The target is a bacterial group 1 truncated hemoglobin: MAEQTLYERLGGTYGIGGAVDVLVDRLFANVSVNANEGVHAHHGDPANAPGYKFLVTAWTIEATGGPKCYPGQDMTKAHDQLAITSDQFDAVAFEIAATLNFLGVPGPEHREFMEIIESYRSQVVQA

The starting design is a 63-residue minibinder: MTEEERKELLREILLFHLRRIRRDYLNGKYKSKEELFEAYRKLKEQYVGGNDKEFKEIYKEFN

Predicted complex (target, then binder):
Amino acid sequence: MAEQTLYERLGGTYGIGGAVDVLVDRLFANVSVNANEGVHAHHGDPANAPGYKFLVTAWTIEATGGPKCYPGQDMTKAHDQLAITSDQFDAVAFEIAATLNFLGVPGPEHREFMEIIESYRSQVVQA
Amino acid sequence: MTEEERKELLREILLFHLRRIRRDYLNGKYKSKEELFEAYRKLKEQYVGGNDKEFKEIYKEFN
């Protein structure tokens, strides 16, 4: 019987850090994700990427059942000024799924992580 | 987890991504040392609850 968290199955802190390193670079380059003006303001400066990678790594560790370490704003507050639509959320979710495929993440872990992402839609989407 | 364990984990995450900043500079993703230094500063800002002394020592190591 597997008692491993998704955090552990994704390779723990360093596995997740490596995946986030790739994901954030892909998000910063994604035209559909950057169509939102507030998002673009963050992504347009490459100096912002490492800080974002730090926060996303910590968030992902916690969201996948690892240690509760995330030091940033909750998802609702982090996104409440961005006017994110469901279509814009879909663009991010698509890039996440594509990144997991690129990295060879097995089907069960891929599915579980995308279910976690989907569970945050209502906190992120405002329109 | 204890606050010390949480801080240590956040330090590990910081170090992981600091190494990536150096990699990215060497691979040409930053136009200048000024942009590199700005990336370090912005990462430090996310480590607000961290130990400034530790960050300065880490920063020196990469120079």

The site spans the target's helical residues T13, Y14, G17, G18, D21, V22, D25, P46, A47, P50, G51, K53, F54, L55, T57 and I61, plus the loop from P67 to P71. The binder meets it mainly through its first two helices.

All structures and binding changes here come from computer prediction, not from the lab. Each mutant is made from, and compared with, the best design so far, called the parent sequence. Mutations are carried forward only when a mutant takes over that role.

## Mutant 1

Binder L10 rests against target F54, C69 and P71, while binder D24 grazes target K53. How is binding affected by L10->M + D24->E?

Prediction: Negatively, and by a lot. Methionine keeps leucine's partners, but E24 sits near the like charge of target D21, which loses its salt bridge to binder R23. Repulsion may contribute, though the two mutations cannot be separated.

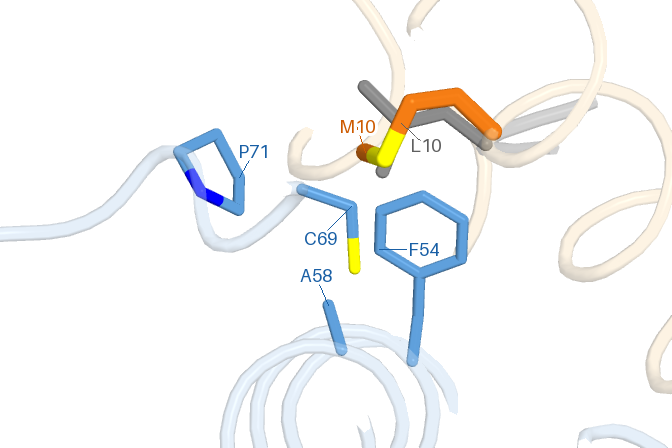
L10->M beside target F54, C69 and P71, with the old side chain gray, the new one orange and target residues blue. Each close-up shows one of several predicted models, with close polar atoms joined by dashes; the description keeps to bonds found in a majority of the models.

## Mutant 2

Binder E12 hydrogen-bonds to target Y14, and L10 lies against target F54, C69 and P71. In which direction does L10->F + E12->I push binding?

Prediction: Downward. Phenylalanine keeps C69 and P71 but loses F54, and isoleucine touches Y14 without being able to hydrogen-bond. Either loss could matter.

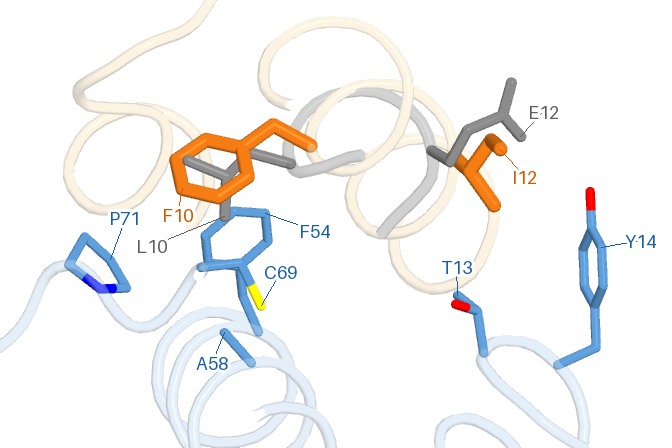
L10->F + E12->I with target Y14, F54, C69 and P71.

## Mutant 3

Binder E38, on the second helix, leans on target A47. True or false: E38->M weakens binding.

Prediction: False; binding barely shifts. Methionine touches the same alanine, suggesting that this contact has little need of a charge.

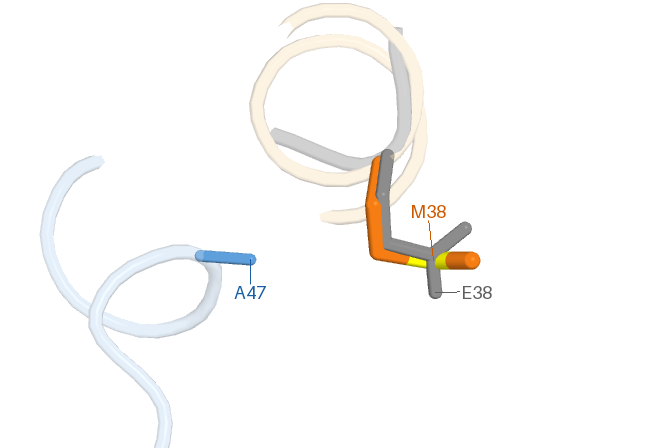
E38->M next to target A47.

## Mutant 4

Binder I21 sits against target P50. What does I21->T do to binding?

Prediction: It improves it, and this mutant becomes the parent sequence. Threonine still touches P50, binder A39 now reaches that proline too, and binder Y30 hydrogen-bonds to the backbone of target P46. The smaller side chain may let its neighbors settle closer.

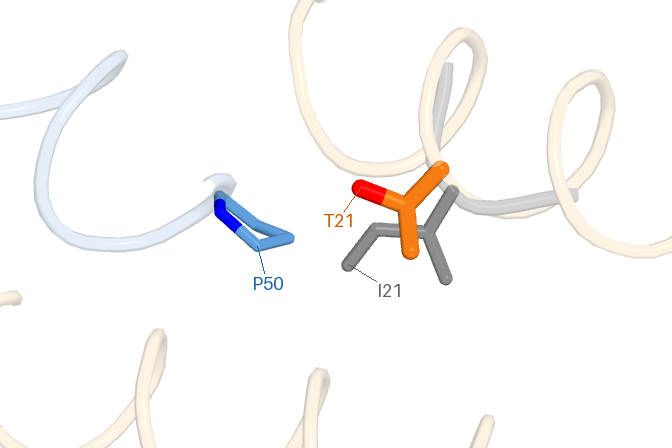
I21->T next to target P50.

## Mutant 5

Binder F16 covers target Y14, G17 and G18, and L10 contacts target F54, C69 and P71. Which way does L10->T + F16->Y move binding?

Prediction: Down. Tyrosine keeps the ring's contacts and adds a hydrogen bond to the G18 backbone, but threonine only brushes F54 and C69. A short, polar residue probably fills that greasy patch poorly, although neither mutation is tested alone.

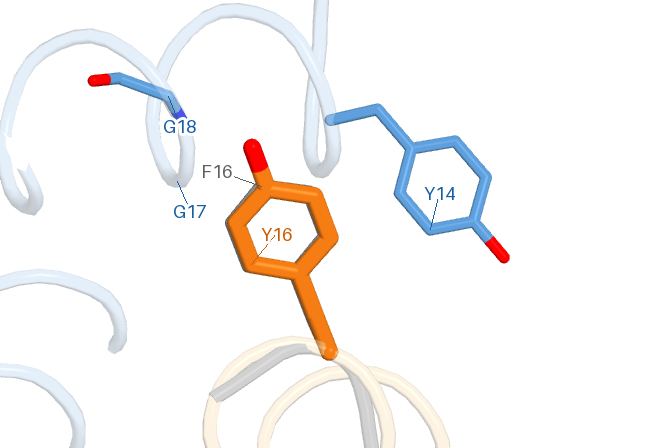
F16->Y with target Y14, G17 and G18.

## Mutant 6

Binder Q46 lies along target G51, F54 and L55, whereas binder F62, in the third helix, has no lasting target contact. True or false: Q46->K + F62->Y makes a weaker binder.

Prediction: False; little changes. Lysine reaches the same residues, presumably with its hydrocarbon stem, and Y62 stays out of the interface.

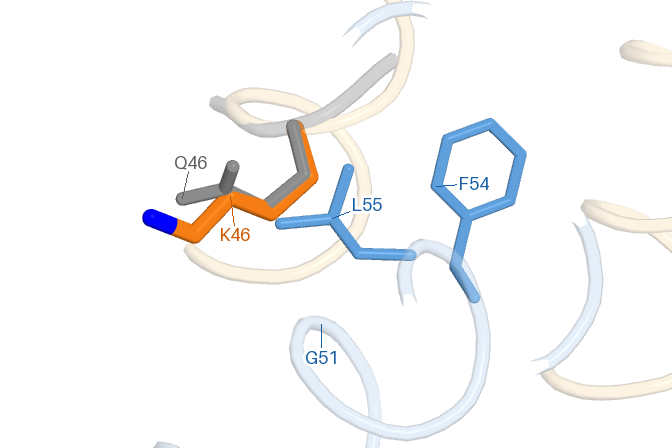
Q46->K with target G51, F54 and L55.

## Mutant 7

Binder L43 nestles against target P50, G51 and F54, close to where Q46 meets target G51, F54 and L55. How does binding respond to L43->G + Q46->M?

Prediction: Negatively. Methionine preserves glutamine's contacts, while glycine is left grazing G51. Losing leucine is the likelier cause, since glycine both removes hydrophobic surface and tends to destabilize helices.

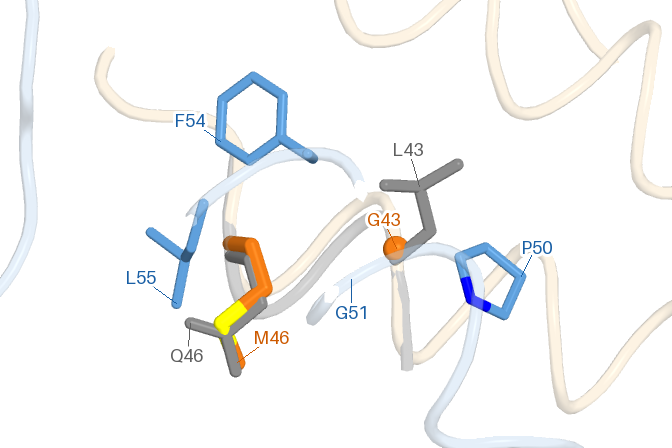
L43->G + Q46->M with target P50, G51, F54 and L55.

## Mutant 8

Binder R23 forms a salt bridge with target D21. Binder Y30, in a loop, touches target P46 and hydrogen-bonds to its backbone. Where does R23->Y + Y30->I send binding?

Prediction: Downward. Neither replacement holds a stable contact with the target. Two polar links vanish together, so their shares of the loss are unknown.

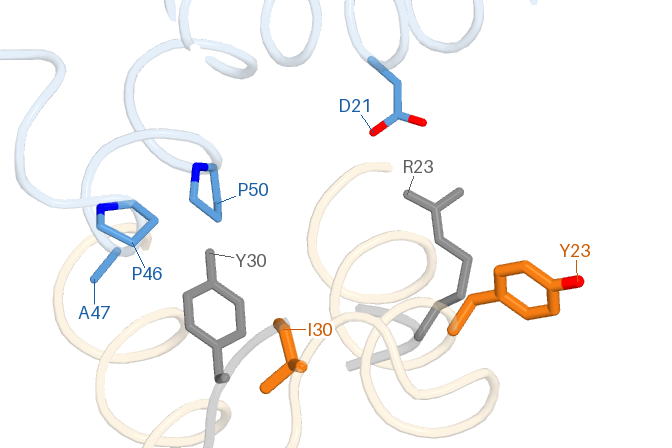
R23->Y + Y30->I with target D21, P46, A47 and P50.

## Mutant 9

Binder E35 has no persistent target contact, and Q46 still rests on target G51, F54 and L55. True or false: E35->Q + Q46->R weakens binding.

Prediction: False; binding strengthens, giving a new parent sequence. Q35 just brushes target A47, and R46 has no lasting partner, so their own contacts don't explain the gain. The benefit may be indirect: binder L36 and Y40 now reach target P50, even as binder T21 and Y30 lose contacts.

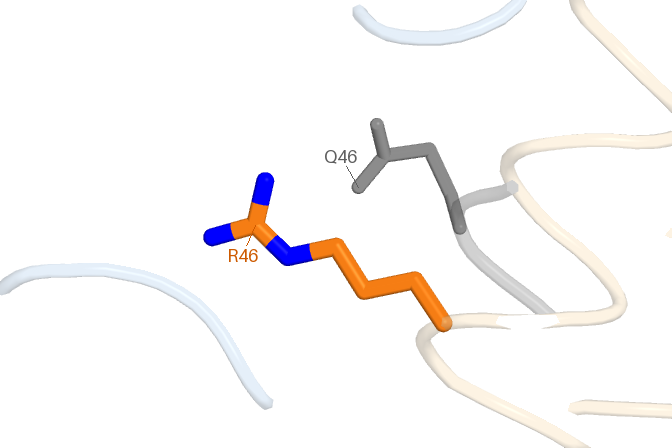
Q46->R, with the old binder laid onto the new pose and no target residue near enough to draw.

## Mutant 10

Binder L10 continues to span target F54, C69 and P71. How is binding affected by L10->V alone?

Prediction: Very negatively. Valine retains only F54, a residue that binder L14 now stops touching. Valine is hydrophobic, but apparently too short to reach the target's loop, and its early branching suits a helix less well.

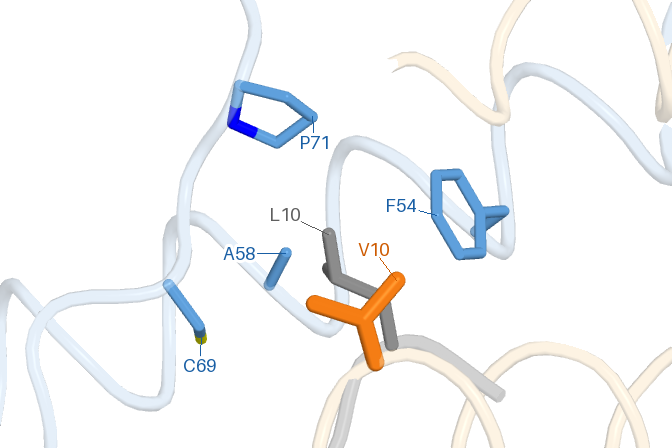
L10->V with target F54, C69 and P71.

## Mutant 11

Binder H17 touches target G17, D21 and K53, hydrogen-bonding to T57 and the K53 backbone. L10 bridges target F54 and the loop. In which direction does L10->V + H17->D push binding?

Prediction: Steeply downward. The binder shifts, and V10 again keeps only F54. Aspartate lies against target P50 and F54, with a hydrogen bond to the F54 backbone. A charge may be costly there, but valine alone already brings a large drop.

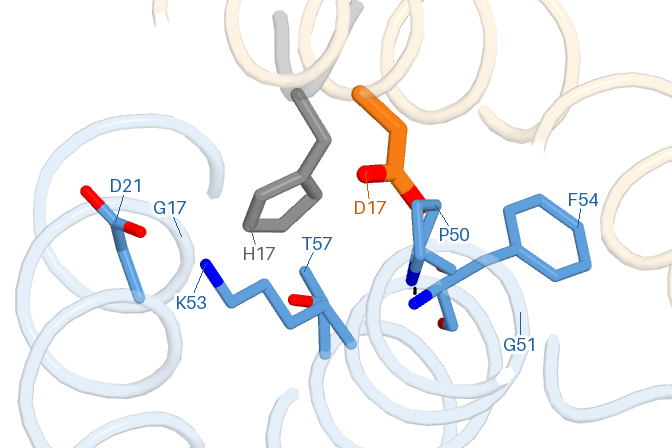
H17->D with target G17, D21, P50, K53, F54 and T57.

## Mutant 12

Binder R20 lies against target D21 and forms a salt bridge with it, while F16 covers target Y14, G17 and G18. True or false: F16->Y + R20->H weakens binding.

Prediction: True. Tyrosine again adds its bond to the G18 backbone, but histidine, shorter than arginine and mostly uncharged, loses hold of the target. The missing salt bridge is a plausible cause, though tyrosine has not been cleared.

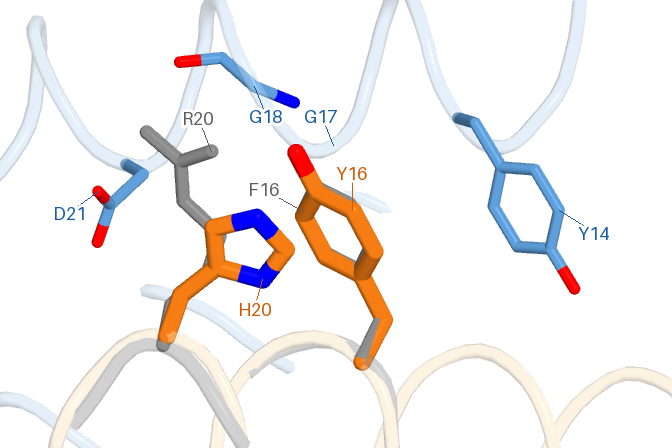
F16->Y + R20->H with target Y14, G17, G18 and D21.

## Mutant 13

Binder I13 fits against target F54, T57, A58 and I61, one helical turn from L10 on target F54, C69 and P71. How does binding fare with L10->M + I13->Y?

Prediction: Much worse. Methionine keeps leucine's partners, while tyrosine gives up T57 and extends to target T13 and C69. Binder L14 loses F54, so the large ring may crowd the patch. However, both mutants containing M10 fall sharply, which leaves methionine under suspicion too.

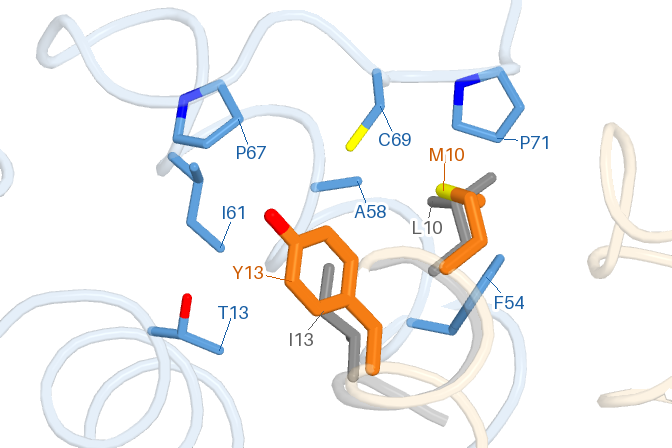
L10->M + I13->Y with target T13, F54, A58, I61, C69 and P71.

## Mutant 14

Binder L10 touches target F54, C69 and P71, and H17 sits among target G17, D21 and K53, hydrogen-bonded to T57 and the K53 backbone. Which way does L10->Y + H17->L move binding?

Prediction: Upward, so this becomes the parent sequence. Tyrosine keeps all of L10's partners and adds a hydrogen bond to the C69 backbone, which phenylalanine's side chain could not supply. L17 stays against D21 and K53 without histidine's hydrogen bonds, suggesting that those are dispensable here. The credit belongs to the pair.

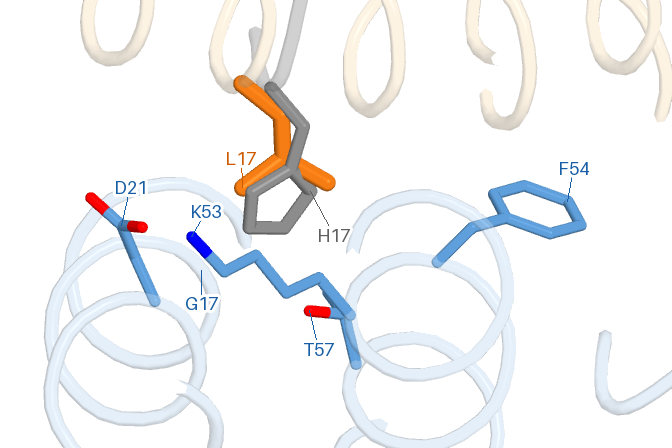
H17->L with target G17, D21, K53, F54 and T57.

## Mutant 15

Binder M1 rests on target P67 and C69, and L17 on target D21 and K53. True or false: M1->D + L17->E weakens binding.

Prediction: True, and severely. D1 loses the loop, E17 lies against target K53 and F54, and the binder shifts, with Y10 slipping off target P71. Both acids tried at position 17 accompany a shifted pose, hinting that negative charge fits badly between target D21 and F54, though neither is tried alone.

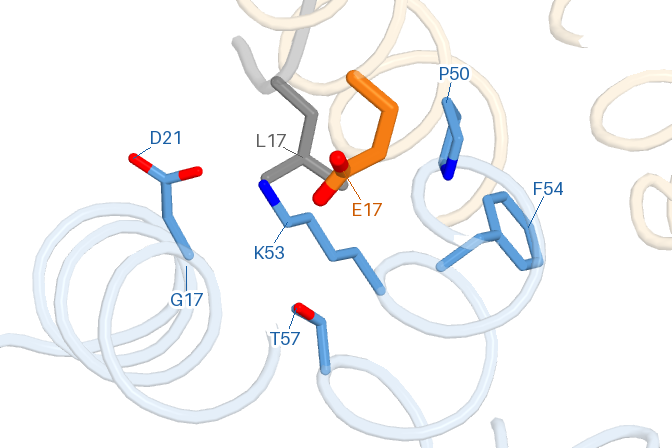
L17->E with target D21, K53, F54 and T57.

## Mutant 16

Binder Y10 touches target F54, C69 and P71 and hydrogen-bonds to the C69 backbone. Binder K29 lies against target D25 in a salt bridge. How is binding affected by Y10->L + K29->R?

Prediction: Negatively. Leucine keeps the same neighbors without the hydrogen bond, and arginine keeps the salt bridge but loses the close packing. This fits a useful role for tyrosine's hydroxyl without proving it.

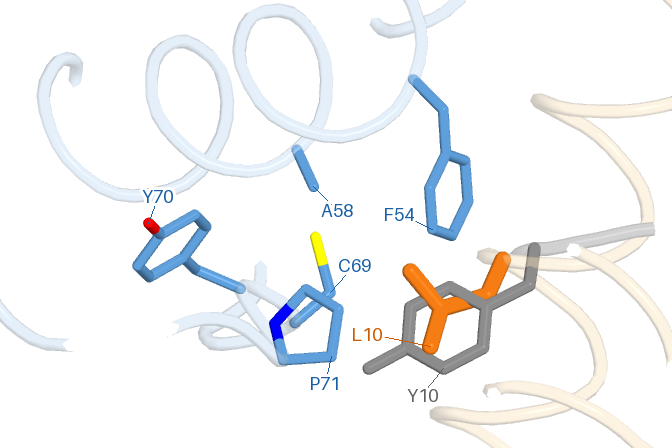
Y10->L with target F54, C69, Y70 and P71.

## Mutant 17

Binder R20 contacts target G18 and D21, forming a salt bridge with the latter. In which direction does R20->K push binding?

Prediction: Far downward. Lysine forms salt bridges with both target D21 and D25, but leaves G18 and approaches the positive target K53. The binder shifts, and its Y10, L14 and F16 lose target P71, F54 and Y14, respectively. Arginine's reach and flat, branched tip seem to matter beyond its charge.

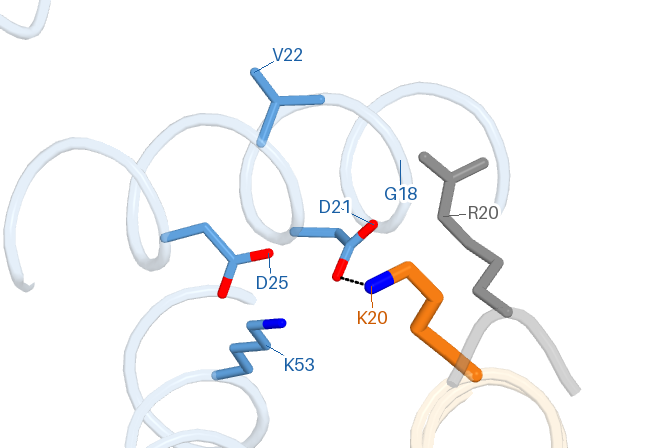
R20->K with target G18, D21, D25 and K53.

## What the predictions favor

The best design overall is mutant 14, carrying L10->Y + H17->L + I21->T + E35->Q + Q46->R. It is predicted to bind far better than the starting design, with a confidently modelled interface.

Its sequence is: MTEEERKELYREILLFLLRRTRRDYLNGKYKSKEQLFEAYRKLKERYVGGNDKEFKEIYKEFN

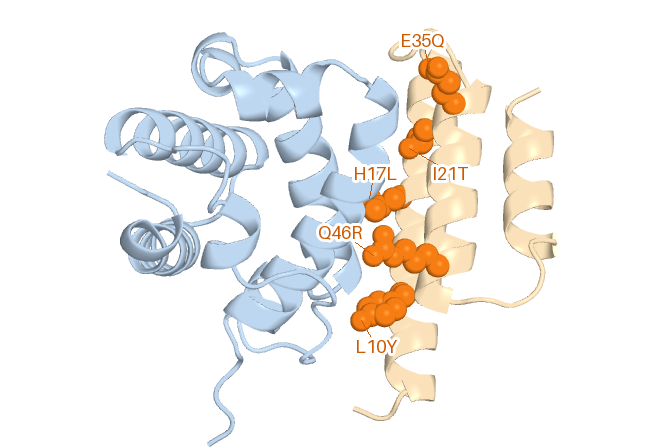
The final complex, with the target pale blue, the binder pale orange and side chains that differ from the start shown as orange spheres.

The predictions favor a hydrophobic face around target F54, supplied by binder Y10, I13, L14, L43 and Y47. Position 10 needs to span F54 and the target's loop, and the best design does so with a tyrosine that also bonds to the C69 backbone. Binder M1 and L9 cover more of that loop, F16 lies across target Y14, G17 and G18, and L36, A39, Y40 and L43 surround target P50.

At the target's acidic edge, the predictions favor arginine at binder position 20 facing D21, with K29 and Y30 engaging D25. Uncharged leucine or histidine suits binder position 17. Threonine is preferred to isoleucine at 21, probably indirectly, while 38 and 46 appear tolerant.

The clearest things to avoid are valine at binder position 10 and lysine at 20, each a large predicted loss on its own. Paired mutations add more tentative warnings against methionine or threonine at 10, a bulky ring at 13, acids at 1 or 17, glycine at 43, and removing R23 and Y30 together.